# Nanobody mutations at the interface with IscA

The target is the Fe-S cluster assembly iron-binding protein IscA from Micrococcales.

Target sequence: MLTVTDNAQAAVKGLTADQTLPESAGLRLSLADDPGKLEVAVVSQPQPTDQVVAGSDANVYVAEDCAEVLEDQTLDAGQTADGIGFSLVPQHAG

Starting nanobody, numbered sequentially along the chain: QVQLQESGGGLVEAGGSLRLSCLGSGLLSSLLAVGWFRQAPGKEREFVASIRHVDGKINYADSVKGRFTISRDNAKNTVYLQMSSLKPEDTAVYYCAGSWGFGYDVWGQGTQVTVSS

All structures and binding effects described here are inferred by computation, not observed in experiments.

## CDR1 and CDR2 beside target Pro35 and Val69

I58T, in CDR2, is predicted to leave the binder on par with the starting design, the first incumbent. Binder Ile58 only grazes target Pro35, and the smaller, more polar threonine does the same. The mutation is not kept.

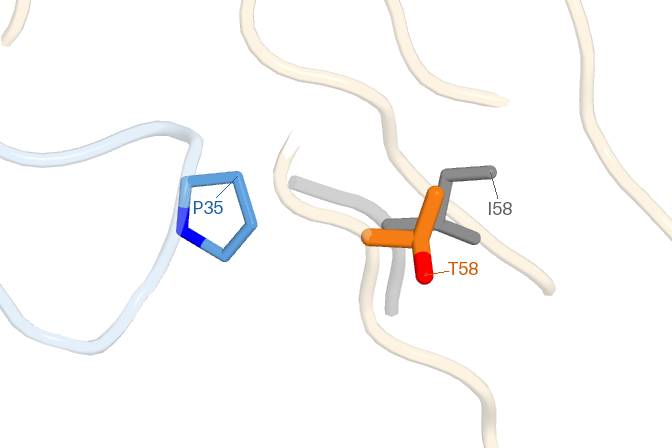
I58T beside target Pro35, with the old side chain in gray, the new one in orange and the target in blue. Only one of the repeated predictions is pictured each time, with dashes for its possible hydrogen bonds; the text follows the consensus of the predictions, so the two can differ.

The L31F mutant's modelled grip on the target is tighter than before, and it becomes the incumbent. This CDR1 position makes only marginal contact with Val69, in a target helix, whether it holds leucine or the larger, aromatic phenylalanine. The contacts do not explain the gain.

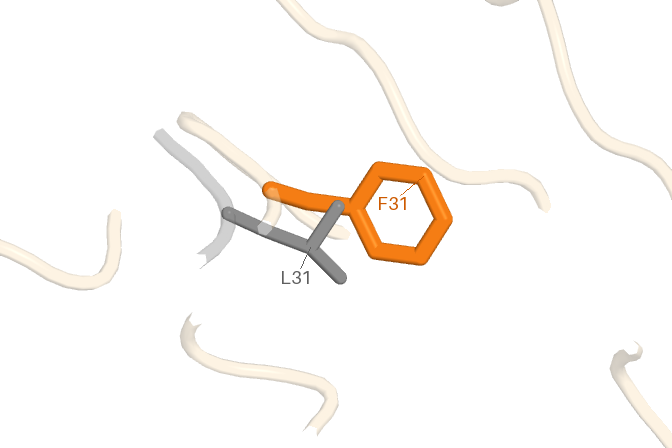
L31F in the binder, with no target residue near enough to be drawn.

The CDR2 mutation I58T, now made alongside binder Phe31, is computed to leave binding as it is. Both side chains again just brush target Pro35, which suggests that the difference between them matters little to the interface. Ile58 stays.

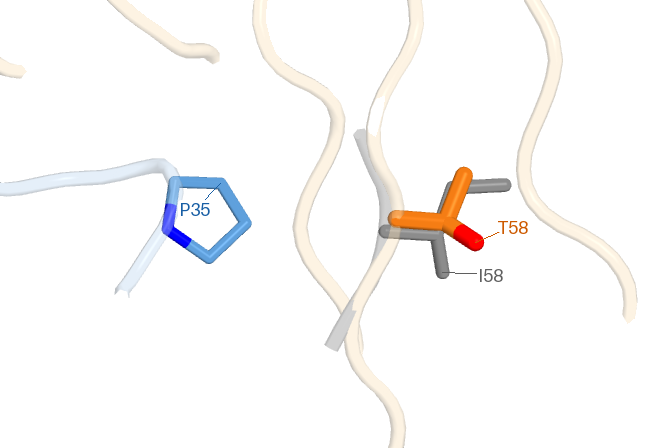
I58T in the binder, drawn with target Pro35.

In terms of predicted binding, L32R makes the binder far inferior to the incumbent. Binder Leu32, in CDR1, rests against target Lys37, Leu38 and Val69, whereas the mutant cannot be placed reliably on the target. Arginine probably fares badly because it brings a positive charge to a largely hydrophobic patch bordered by a lysine. Leucine is retained.

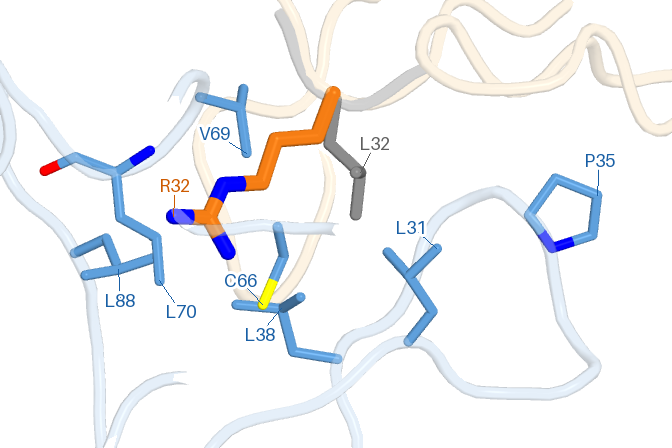
L32R overlaid on the incumbent's pose, among target residues including Leu38, Val69 and Leu70.

The R52M mutant's grip is expected to be much looser than the incumbent's, and it is set aside. Binder Arg52, in CDR2, lies against target Leu31 and Pro35 and forms a hydrogen bond to the backbone of target Ala32. No dependable bound structure emerges with methionine. Its side chain is also long and flexible but cannot donate that hydrogen bond, a plausible reason for the loss.

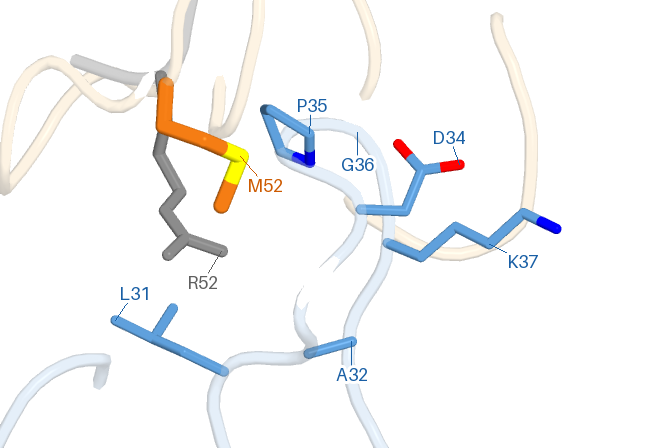
R52M overlaid on the incumbent's pose, near target Leu31, Ala32 and Pro35.

## Around the target loop from Ala32 to Lys37

The CDR3 mutation G103D is predicted to strengthen binding, and it is carried forward. Binder Gly103 lightly touches target Gly36, while the aspartate has no persistent target contact. Its neighbour in the binder, Phe102, gains a backbone hydrogen bond to target Lys37. The benefit may therefore be indirect, with the replacement of a flexible glycine settling CDR3 into a more suitable shape.

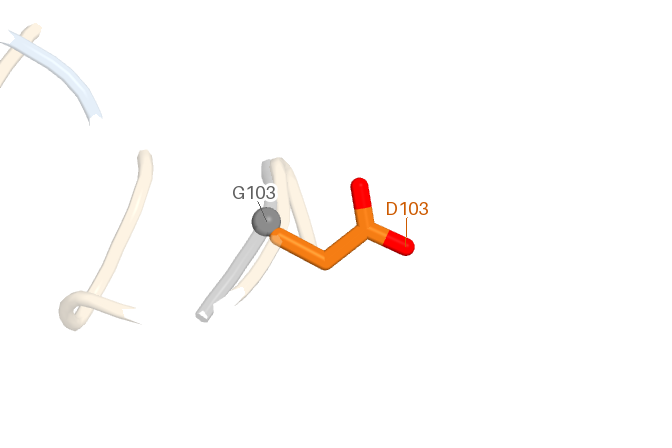
G103D in the binder, with no target residue within drawing distance.

In the computed binding comparison, R52G leaves the binder far behind the incumbent, and it is dropped. Glycine removes the whole side chain that meets target Leu31 and Pro35 and bonds to the Ala32 backbone, and the mutant's position on the target becomes uncertain. Losing those interactions is the likely cause, although added flexibility in CDR2 could contribute.

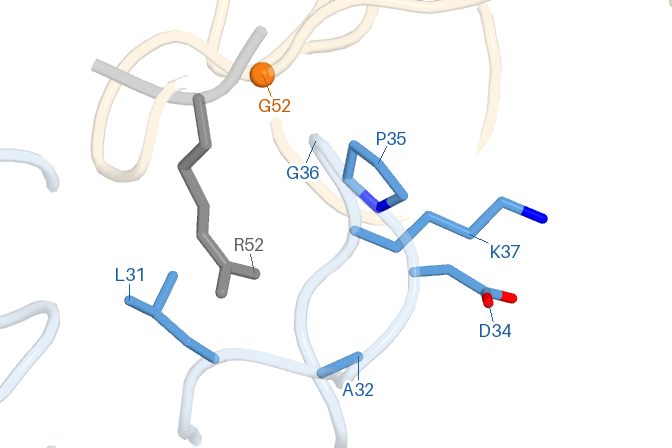
R52G in the binder, with target residues including Leu31, Ala32 and Pro35.

The S50K mutant's predicted hold on the target is looser than before, so serine stays at this CDR2 position. Ser50 scarcely reaches target Pro35, whereas lysine packs against it and forms a salt bridge with target Asp34. Elsewhere, binder Lys57 gains a hydrogen bond to the backbone of target Asp33 but stops packing against that residue, and binder Ser99 loses its packing against target Gly36. The longer side chain may disturb the fit around this loop by more than its new contacts repay.

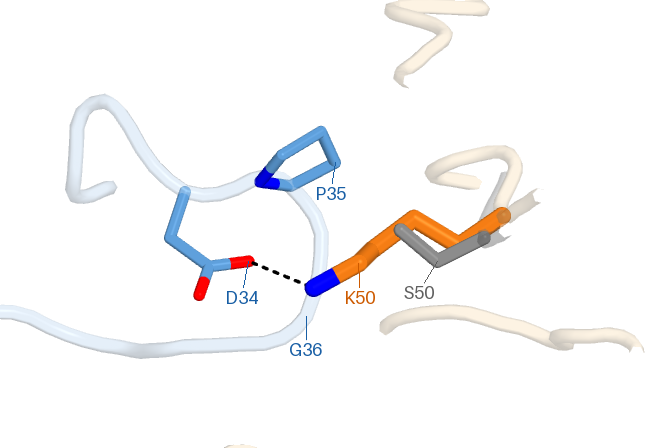
S50K in the binder, beside target Asp34, Pro35 and Gly36.

The CDR2 mutation R52M, repeated with binder Asp103 in place, is again predicted to weaken binding greatly and is rejected. The contacts of arginine with target Leu31, Ala32 and Pro35 give way to a complex too uncertain to interpret. The change in CDR3 apparently cannot compensate for the missing arginine.

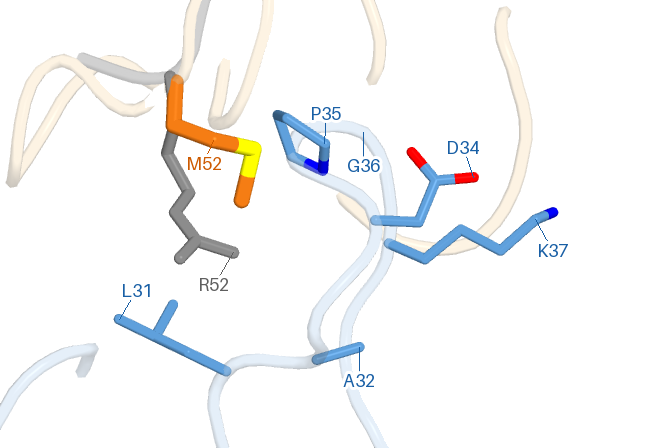
R52M superimposed on the incumbent's pose, with target Leu31, Ala32 and Asp34 to Lys37.

R52E is likewise expected to make the binder much poorer than the incumbent, and Arg52 remains. No reliable bound arrangement is found. A charged glutamate side chain cannot donate the hydrogen bond to target Ala32, and it may be repelled by target Asp33 and Asp34. Since methionine and glycine also do badly, the simplest shared explanation is the loss of arginine's positively charged, hydrogen-bonding tip.

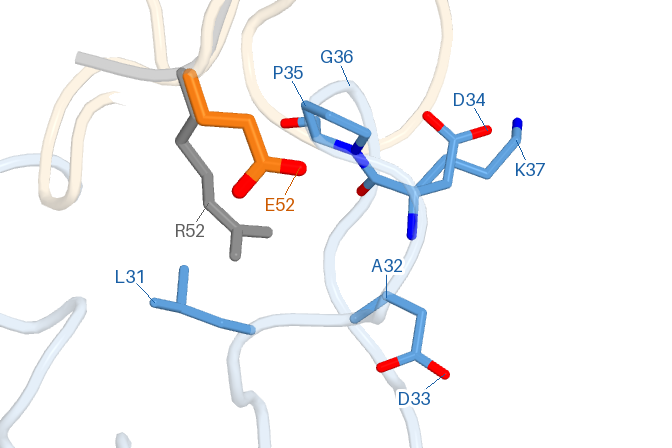
R52E superimposed on the incumbent's pose, with target Leu31 and the loop from Ala32 to Lys37.

## The target loop and the strand carrying Leu88

The double mutant with N59R in CDR2 and W100Y in CDR3 has a tighter modelled grip than before, and it becomes the incumbent. Binder Arg59 keeps the packing that asparagine makes against target Pro35 and adds a salt bridge with target Asp34. Binder Lys57 also recovers the salt bridge with target Asp33 seen in the starting design. Tyr100, like the tryptophan it replaces, lies against target Gln73, Leu88 and Pro90. Better charge pairing with the acidic loop is a plausible explanation, but neither mutation is tested alone, so neither can be given the credit.

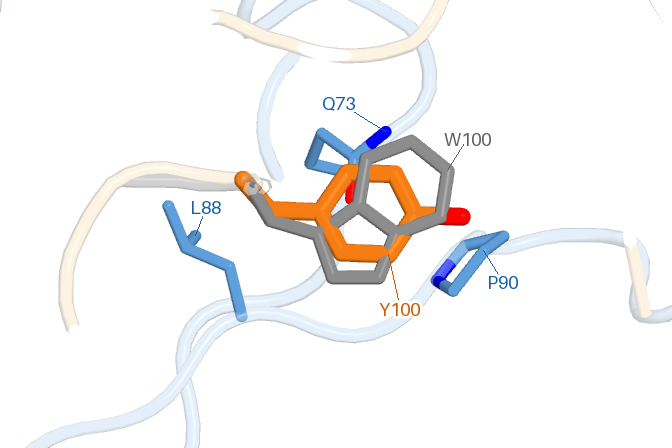
W100Y in the binder, with target Gln73, Leu88 and Pro90.

The paired CDR1 mutations L32R and A33P are computed to weaken binding severely, and neither is kept. In the incumbent, Leu32 contacts target Lys37 and Leu38, while Ala33 skims target Pro35 and Gly36. The mutant has no trustworthy placement. L32R alone already gives a large predicted loss, so whether the backbone restriction of proline adds any harm is unknown.

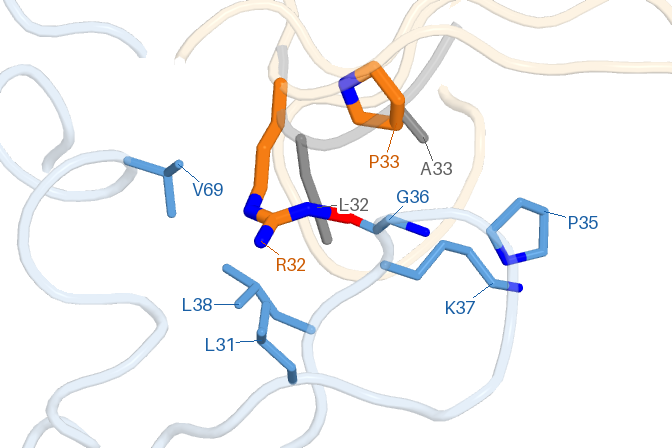
L32R and A33P overlaid on the incumbent's pose, near target Pro35 to Leu38 and Val69.

As far as predicted binding goes, the CDR3 mutation F102W makes the binder far inferior to the incumbent, and it is discarded. Binder Phe102 nestles among target Val40, Leu75, Phe86, Ser87 and Leu88, a mostly hydrophobic group of strand residues. Tryptophan keeps the backbone hydrogen bond to target Lys37 and the contacts with Phe86 to Leu88, but loses Val40 and Leu75. Binder Tyr100 also loses its packing against target Leu88 and Pro90, although binder Leu32 picks up target Val69. The larger ring seems to seat less well and to displace Tyr100.

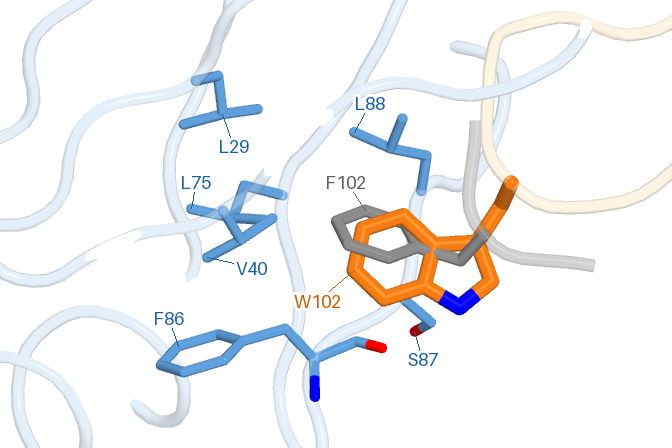
F102W in the binder, among target Leu29, Val40, Leu75 and Phe86 to Leu88.

With S50E and F102Y together, the expected grip is far looser than before, and the incumbent stands. The mutant cannot be positioned with confidence, so its contacts are unknown. Glutamate replaces a small serine at the edge of target Pro35 and could crowd or repel the acidic loop. Tyrosine could push a polar hydroxyl into the site that Phe102 fills beside target Val40 and Leu75. Either mutation, or both, may be responsible.

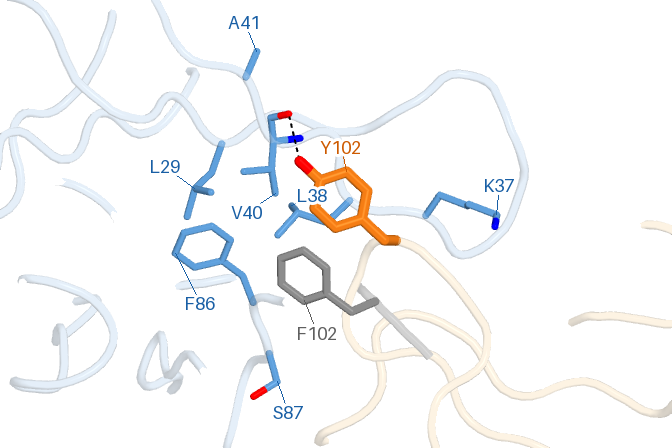
F102Y in the binder, with target residues including Leu38, Val40 and Phe86.

## Near target Gln73 and Gly36

The CDR1 mutation S30R is predicted to strengthen binding, giving a new incumbent. Binder Ser30 makes only glancing contact with target Val69 and Gln73, whereas arginine forms a salt bridge with Asp72 in a target loop. Its length and positive charge probably let it use an acidic partner that serine cannot reach.

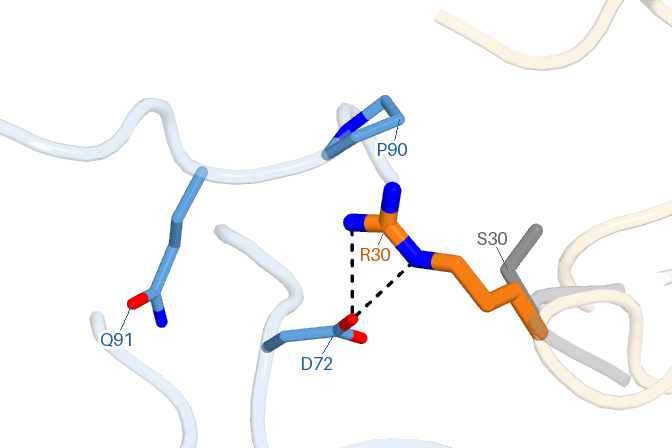
S30R in the binder, with target Asp72, Pro90 and Gln91.

In terms of modelled binding, S99Q in CDR3 puts the binder far below the incumbent, and it is not adopted. Binder Ser99 sits against target Gly36 and forms a hydrogen bond to its backbone, while the mutant yields no well-defined complex. Glutamine can also form hydrogen bonds, but it is probably too long for so close an approach.

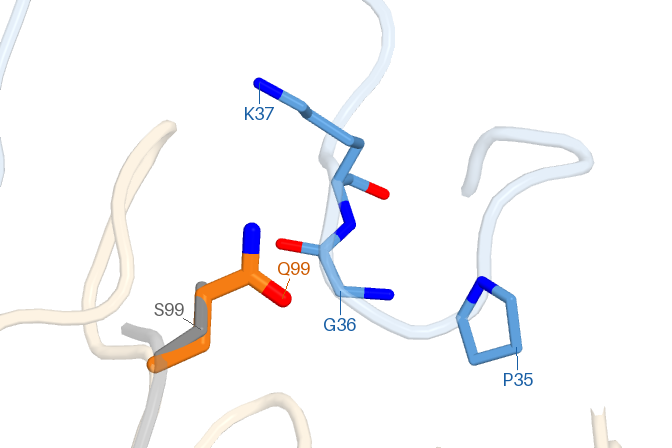
S99Q overlaid on the incumbent's pose, beside target Pro35, Gly36 and Lys37.

## The interface as a whole

The best design overall carries S30R, L31F, N59R, W100Y and G103D. It is predicted to bind far better than the starting nanobody, and its interface is modelled with confidence.

Final sequence: QVQLQESGGGLVEAGGSLRLSCLGSGLLSRFLAVGWFRQAPGKEREFVASIRHVDGKIRYADSVKGRFTISRDNAKNTVYLQMSSLKPEDTAVYYCAGSYGFDYDVWGQGTQVTVSS

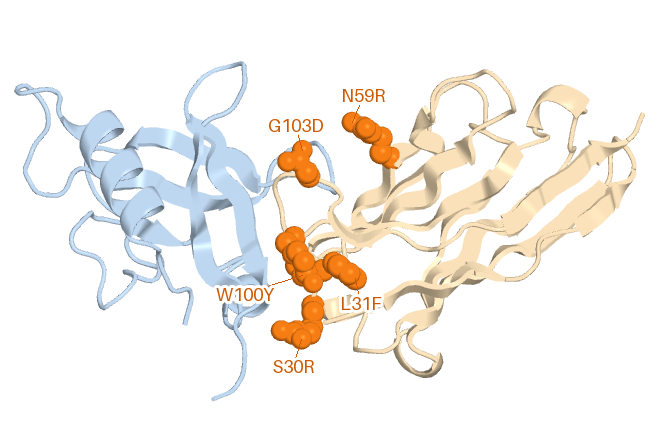
The final complex, with the target in pale blue, the binder in pale orange and the side chains that differ from the start as orange spheres.

The predictions favor a binder that meets the target's acidic loop with positive charge at particular positions. Binder Arg52 bonds to the backbone of target Ala32 and, along with binder Val54, packs against target Leu31. Binder Lys57 and Arg59 pair with target Asp33 and Asp34, respectively, and both rest against Pro35. At a separate loop, a long basic side chain at binder position 30 reaches target Asp72.

On the target's strands, they favor hydrophobic or aromatic side chains of matching size: binder Leu32 against target Leu38, phenylalanine at 102 among target Val40, Leu75 and Phe86, and an aromatic ring at 100 over target Gln73, Leu88 and Pro90. Small residues appear to suit the close approaches, where binder Ser99 and Gly101 bond to the backbones of target Gly36 and Leu38. Binder Phe31 and Asp103 are also preferred, despite little direct contact.

The predictions argue against replacing binder Arg52, putting arginine at 32, or enlarging Ser99 to glutamine or Phe102 to tryptophan. They also disfavor the combination of S50E and F102Y, as well as lysine at 50, where even a new salt bridge comes with weaker predicted binding.